The target was a signal transduction histidine kinase dimerisation/phosphoacceptor domain-containing protein from Gluconobacter.

Target sequence: MLHPQELKDMSQDPALPPSSTDDSKAFRHDLRNALSPAMLCADILTSHSDESVRKHAGTIVEALEKALRLLKKPTSSQ

Starting nanobody, numbered sequentially along the chain: QVQLVESGGGLVQAGGSLRLSCAASGSISDFLFQGWYRQAPGKQRELVAAILRTGDELYADSVKGRFTLSRDNAKNTVYLQMNSLKPEDTAVYYCNVFGGDPYWGQGTQVTVSS

Every structure and every verdict on binding here came from computation, not from experiment.

## Mutant 1: positions 30 and 58

The nanobody received arginine in place of Asp30 in CDR1 and isoleucine in place of Leu58 in CDR2. Asp30 had grazed target Arg32, while Leu58 had rested against target Leu40, Cys41 and Ile44.

The result was a large predicted loss, so the starting design remained the incumbent. No reliable binding pose emerged. A positive charge near Arg32 may have been repelled, though isoleucine's different branching could also have mattered.

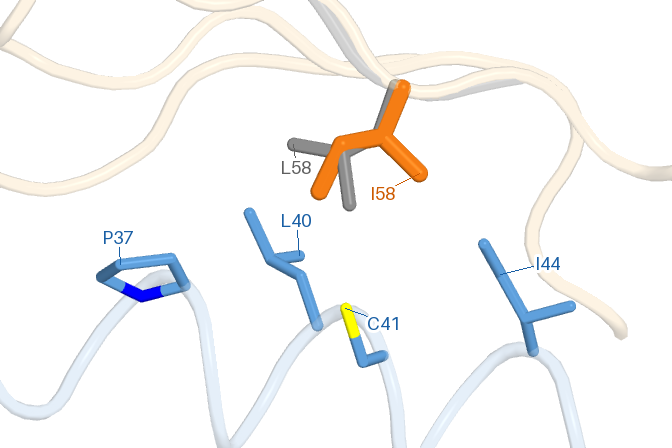
Isoleucine (orange) in place of Leu58 (gray), overlaid on the earlier pose, with target Leu40, Cys41 and Ile44 in blue. In every panel, a dashed line is a polar contact in that particular model; the text follows the consensus of the predictions, so the two can differ.

## Mutant 2: positions 32 and 50

This mutant carried serine in place of Leu32 in CDR1 and glutamine in place of Ala50 in CDR2. The leucine had touched target Arg32, Ser36 and Leu68, and the alanine target Leu40.

Predicted binding fell sharply. The nanobody could not be placed with confidence, perhaps because serine covered less surface or glutamine crowded the nonpolar Leu40.

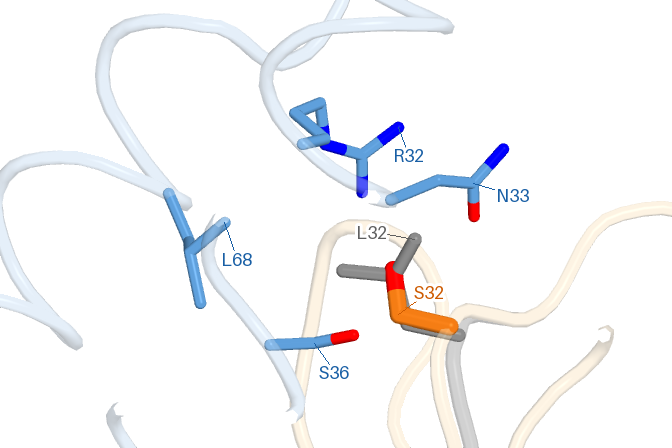
Serine in place of Leu32, overlaid on the earlier pose near target Arg32, Ser36 and Leu68.

## Mutant 3: positions 32, 33 and 52

The mutations were phenylalanine in place of Leu32, proline in place of Phe33 and glutamine in place of Leu52. Leu32 had reached target Leu68, its neighbour Phe33 had covered target Met39 and Leu40, and Leu52 in CDR2 had met target Ser36, Pro37 and Leu40.

A large predicted loss followed, with no dependable pose. Any of these mutations could have disturbed hydrophobic packing, and proline might also have distorted CDR1.

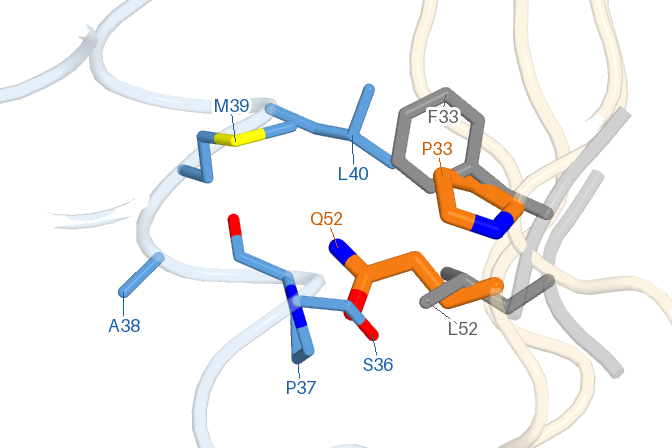
Glutamine in place of Leu52 and proline in place of Phe33, overlaid on the earlier pose beside target Ser36 through Leu40.

## Mutant 4: positions 30, 33 and 100

Here the binder had glycine in place of Asp30, tyrosine in place of Phe33 and, in CDR3, valine in place of Gly100. Phe33 had lain on target Met39 and Leu40. Asp30 and Gly100 had only brushed target Arg32, the glycine also skimming Arg69.

The combination suffered a heavy predicted loss. Without a trustworthy pose, contacts could not explain why.

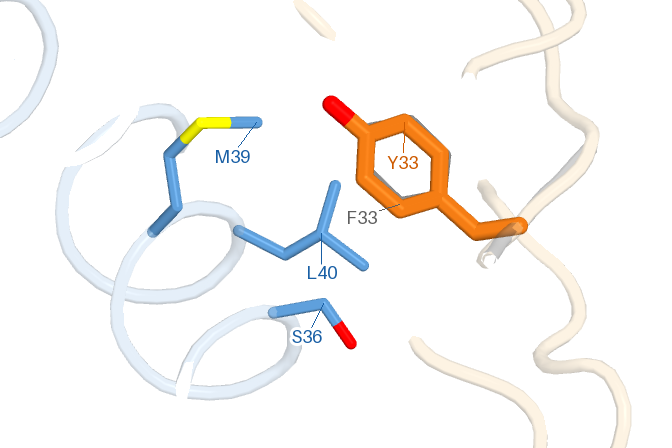
Tyrosine in place of Phe33, overlaid on the earlier pose with target Ser36, Met39 and Leu40.

## Mutant 5: positions 30 and 32

CDR1 took valine in place of Asp30 and glycine in place of Leu32. Both old residues had been near target Arg32, with the leucine also contacting Ser36 and Leu68.

The predicted loss was large, and the pose uncertain. Removing a negative charge and an entire hydrophobic side chain plausibly left this loop too little to hold on with.

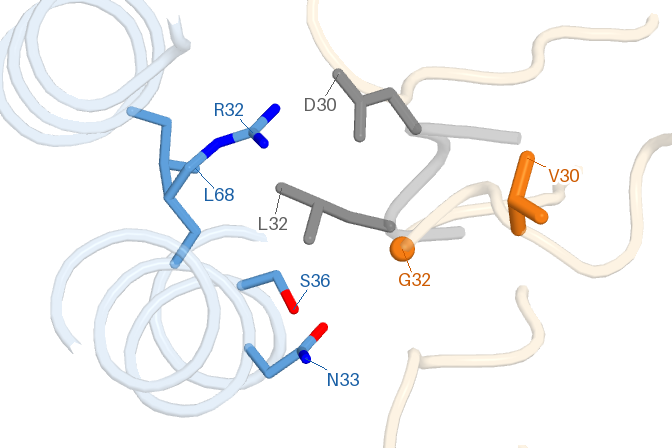
Glycine in place of Leu32 and valine in place of Asp30, overlaid on the earlier pose near target Arg32, Ser36 and Leu68.

## Mutant 6: positions 33, 100 and 102

This mutant combined tyrosine in place of Phe33, valine in place of Gly100 and histidine in place of Pro102. Phe33 had covered target Met39 and Leu40, Gly100 had skimmed target Arg32 and Arg69, and Pro102 in CDR3 had lacked a steady partner.

It registered a predicted loss. Tyr33 kept the old packing without adding a hydrogen bond, Val100 met target Lys72, and His102 grazed target Glu65. Binder Asp30 gained a salt bridge to Lys72. An unpaired tyrosine hydroxyl may have been costly, but the contacts gave no clear explanation.

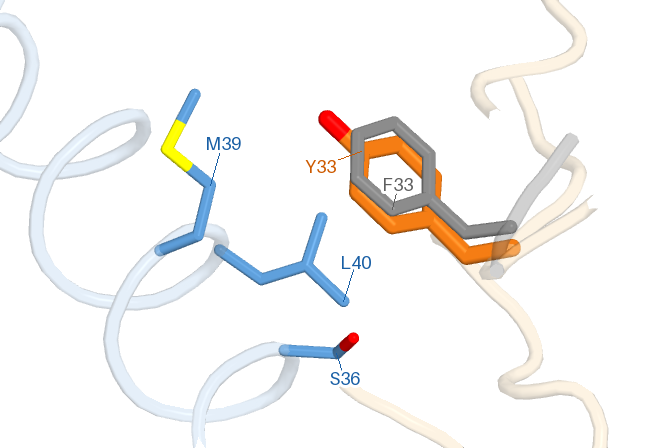
Tyrosine in place of Phe33, beside target Ser36, Met39 and Leu40.

## Mutant 7: positions 52, 98 and 99

The binder received asparagine in place of Leu52, isoleucine in place of Phe98 and tyrosine in place of Gly99. Leu52 had contacted target Ser36, Pro37 and Leu40. In CDR3, Phe98 had leaned on target Met39 and Glu65, and the Gly99 backbone had hydrogen-bonded to target Arg32.

Together they brought a steep predicted loss and no reliable pose. Smaller side chains at 52 and 98 may have loosened the packing, or the loop may have needed glycine's flexibility.

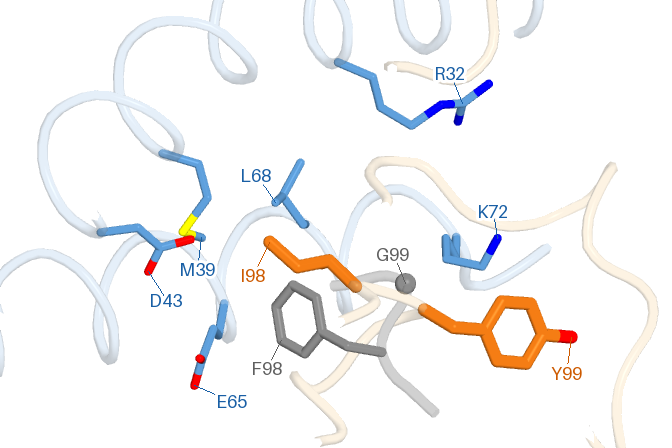
Isoleucine in place of Phe98 and tyrosine in place of Gly99, with target Arg32, Met39 and Glu65.

## Mutant 8: positions 58 and 98

Next came methionine in place of Leu58 and tyrosine in place of Phe98. The leucine had touched target Leu40, Cys41 and Ile44, and the phenylalanine target Met39 and Glu65.

The pair earned a predicted gain and became the incumbent. Met58 kept Leu40 and Cys41 but traded Ile44 for target Pro37, while Tyr98 retained Met39. Flexible methionine may have fitted this nonpolar patch better, although neither mutation was tested alone.

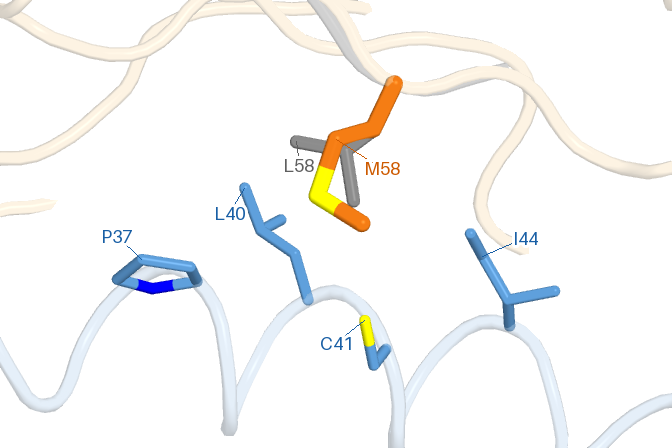
Methionine in place of Leu58, among target Pro37, Leu40, Cys41 and Ile44.

## Mutant 9: positions 30 and 33

The new incumbent was given glycine in place of Asp30 and tyrosine in place of Phe33. The aspartate had lightly touched target Arg32 and Lys72, and the ring had covered target Met39 and Leu40.

Predicted binding dropped a long way, with no credible pose. Mutant 4 had shared both mutations, whereas mutant 6 had kept Asp30 and lost less, hinting that the aspartate mattered.

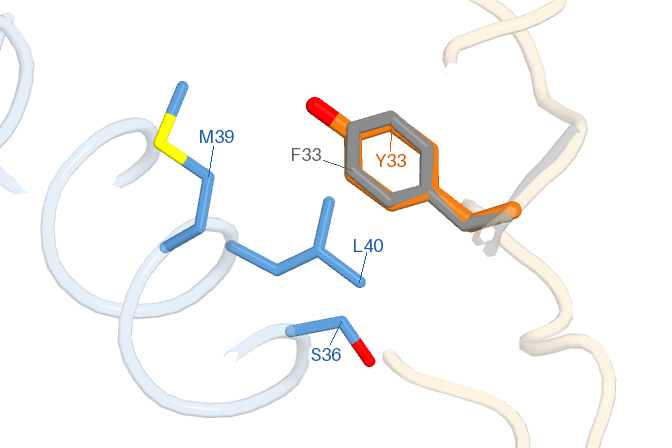
Tyrosine in place of Phe33, shown with target Ser36, Met39 and Leu40.

## Mutant 10: positions 32 and 50

This mutant had phenylalanine in place of Leu32 and serine in place of Ala50. Leu32 had nestled among target Arg32, Asn33, Ser36 and Leu68, while Ala50 had faced target Leu40.

The outcome was a large predicted loss, and the placement was unresolved. The ring may have been too bulky, or serine's hydroxyl poorly suited to Leu40.

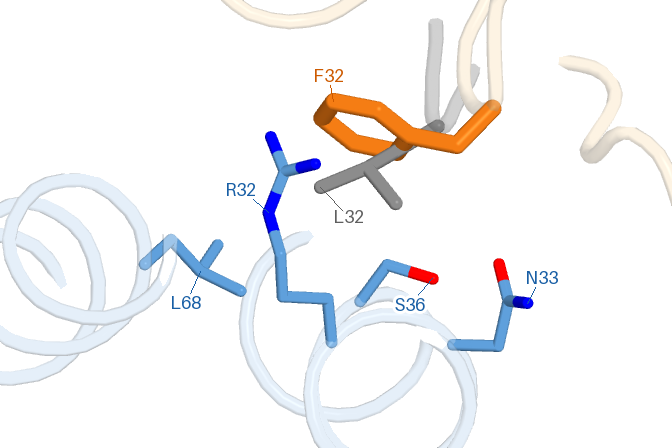
Phenylalanine in place of Leu32, overlaid on the earlier pose with target Arg32, Asn33, Ser36 and Leu68.

## Mutant 11: positions 53 and 101

The mutations were glycine in place of Arg53 in CDR2 and glutamate in place of Asp101 in CDR3. Arg53 had brushed target Asn33, and Asp101 had formed a salt bridge with target Lys72.

A severe predicted loss resulted. Neither new residue held a steady contact, and the binder's framework lost both the Glu46 hydrogen bond to target Ser47 and Leu47's contact with target Asp43. Glutamate's extra length may have spoiled the salt bridge, or glycine may have loosened CDR2.

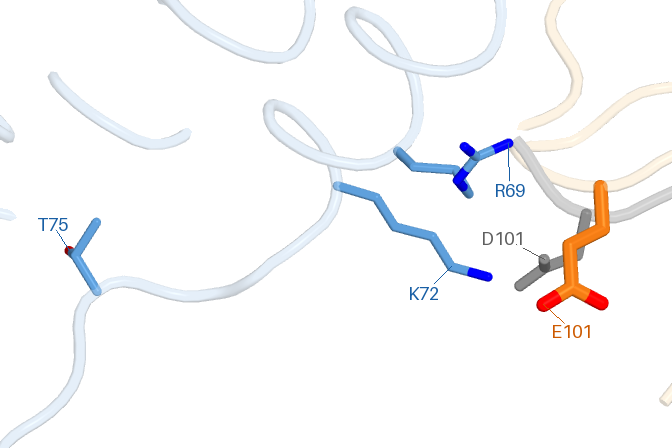
Glutamate in place of Asp101, with target Arg69, Lys72 and Thr75.

## Mutant 12: positions 33, 53 and 98

The binder took tyrosine in place of Phe33, asparagine in place of Arg53 and arginine in place of Tyr98. Both old rings had contacted target Met39, Phe33 also covering Leu40, while Arg53 had just reached target Asn33.

This produced a predicted gain, and all three mutations were carried forward. Tyr33 kept its packing and hydrogen-bonded to target Asp43. Arg98 lay against target Met39 and Glu65, forming salt bridges with Asp43 and Glu65, and Asn53 hydrogen-bonded to target Asn33 and Ser36. The pose shifted, bringing binder Asp30 against target Arg32 and binder Leu32 against Met39, while framework Tyr37 and Glu46 lost their hydrogen bonds to the target.

Tyr33 had previously appeared only in losing mutants. It may have needed this setting to find a partner for its hydroxyl, with arginine complementing the same acidic patch.

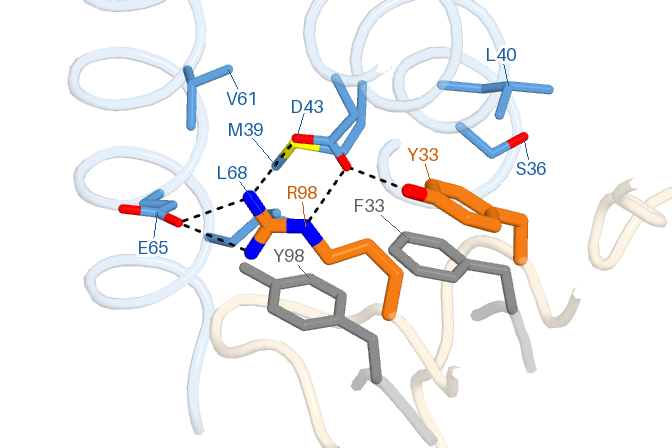
Arginine in place of Tyr98 and tyrosine in place of Phe33, with target Met39, Leu40, Asp43 and Glu65.

## Mutant 13: positions 57 and 100

This mutant carried threonine in place of Glu57 and valine in place of Gly100. Glu57 in CDR2 had made no lasting contact, and Gly100 had grazed target Glu65 and Leu68.

Predicted binding improved, making this the incumbent. Thr57 stayed off the target, whereas Val100 settled against target Glu65, Leu68 and Arg69. That packing may have outweighed a new, potentially repulsive approach of binder Asp101 to Glu65. Valine had accompanied losses before the pose shifted, so any benefit probably depended on context, and a contribution from Thr57 remained possible.

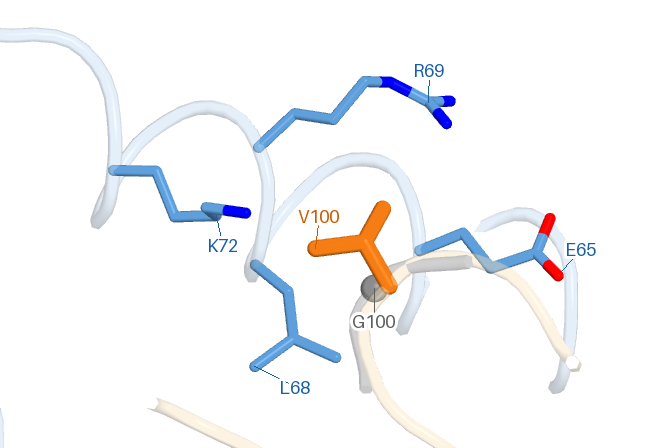
Valine in place of Gly100, beside target Glu65, Leu68, Arg69 and Lys72.

## Mutant 14: positions 32 and 52

Here the binder had glutamine in place of Leu32 and glycine in place of Leu52. Leu32 had contacted target Arg32, Ser36, Met39 and Leu68, and Leu52 target Ser36, Pro37 and Leu40.

The pair incurred a large predicted loss. Gln32 kept most of the packing and made hydrogen bonds with Ser36 and the Arg32 backbone, but Gly52 scarcely reached Ser36. Binder Leu47 also lost Leu40, and Val100 lost target Glu65. The missing side chain at 52 seemed the likelier cause.

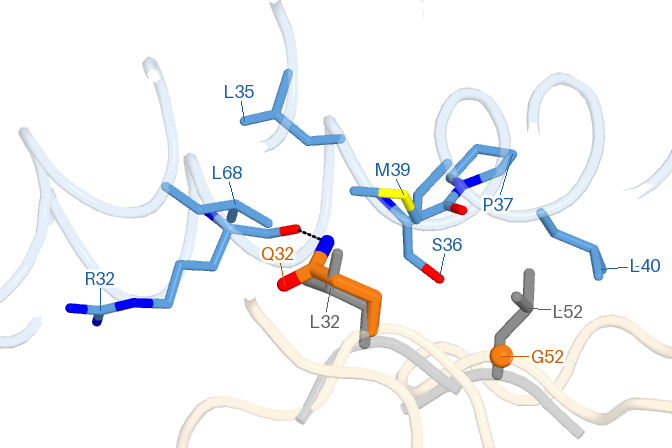
Glutamine in place of Leu32 and glycine in place of Leu52, with target Arg32, Ser36, Pro37 and Leu40.

## Mutant 15: positions 32 and 53

The mutations were threonine in place of Leu32 and aspartate in place of Asn53. Leu32 had touched target Arg32, Ser36, Met39 and Leu68, while Asn53 by now only brushed target Asn33.

The prediction was essentially unchanged, and the incumbent stayed. Thr32 kept all but the Arg32 contact and hydrogen-bonded to Ser36 through its backbone. Asp53 lay against Asn33 and also bonded to Ser36. These polar contacts may have offset the reduced packing, so leucine was apparently not essential at 32.

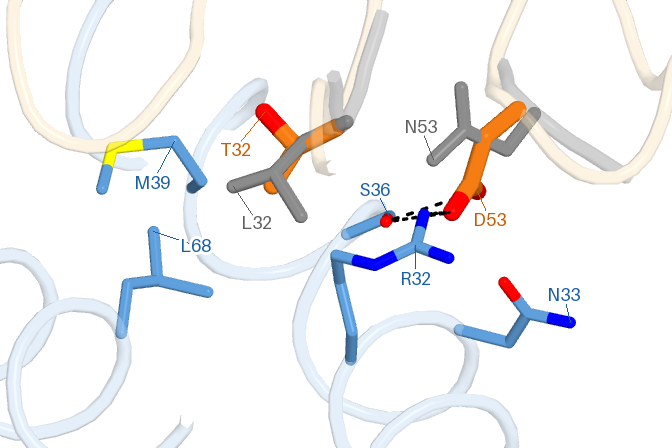
Threonine in place of Leu32 and aspartate in place of Asn53, near target Asn33, Ser36, Met39 and Leu68.

## Mutant 16: positions 29 and 57

The binder received alanine in place of Ser29 in CDR1 and isoleucine in place of Thr57 in CDR2. Neither old residue had consistently touched the target.

Predicted binding held level, and the mutations were not kept. The new side chains also lacked steady partners, which probably explained the tie.

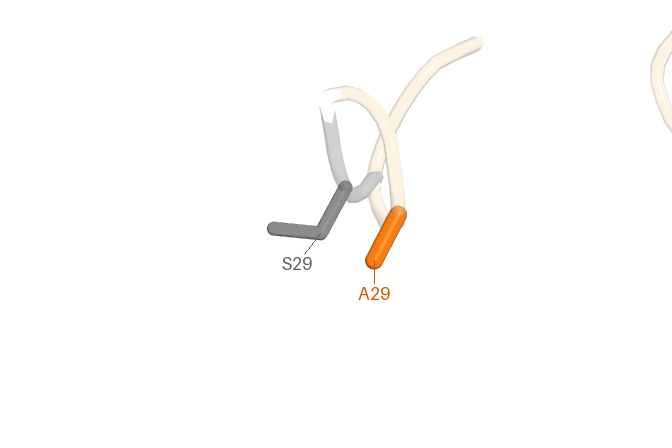
Alanine in place of Ser29, with no target residue close enough to draw.

## Mutant 17: positions 30, 33 and 98

This mutant had glutamine in place of Asp30, valine in place of Tyr33 and leucine in place of Arg98. Asp30 had paired with target Arg32, Tyr33 had covered target Met39 and Leu40 while bonding to Asp43, and Arg98 had bridged target Asp43 and Glu65.

The predicted loss was large, and no convincing pose remained. The replacements could supply neither the charges nor the ring and hydroxyl, a likely reason for the decline.

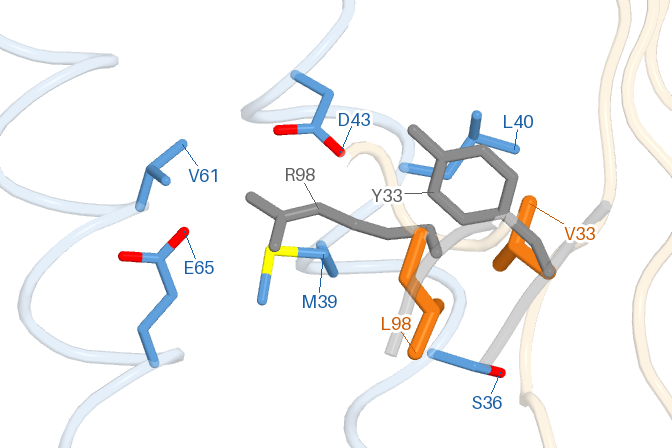
Leucine in place of Arg98 and valine in place of Tyr33, overlaid on the earlier pose with target Met39, Leu40, Asp43 and Glu65.

## What the predictions favored

Mutant 13 finished best, with a large predicted gain over the start. It carried the new residues Tyr33, Asn53, Thr57, Met58, Arg98 and Val100.

Final sequence: QVQLVESGGGLVQAGGSLRLSCAASGSISDFLYQGWYRQAPGKQRELVAAILNTGDTMYADSVKGRFTLSRDNAKNTVYLQMNSLKPEDTAVYYCNVRGVDPYWGQGTQVTVSS

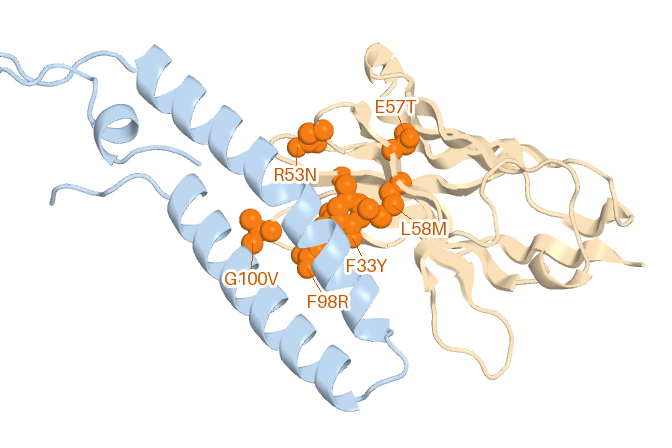
The whole final complex, with the target pale blue, the binder pale orange and side chains that differ from the start as orange spheres.

The predictions favored nonpolar cover for target Leu40, supplied by binder Leu47, Ala50, Leu52 and Met58. Beside it, they favored Tyr33 and Arg98 together, combining packing on target Met39 with a hydrogen bond and a positive charge for the acidic patch of Asp43 and Glu65. The preferred binder also had an acid at 30 facing target Arg32, a medium-sized side chain at 32 and, in the shifted pose, a compact hydrophobic residue at 100.

Because mutations always came in groups, the warnings were tentative. The predictions argued against removing Asp30, making 50 or 52 polar, stripping the side chain from 52, putting a tiny or aromatic residue at 32, and giving up the ring at 33.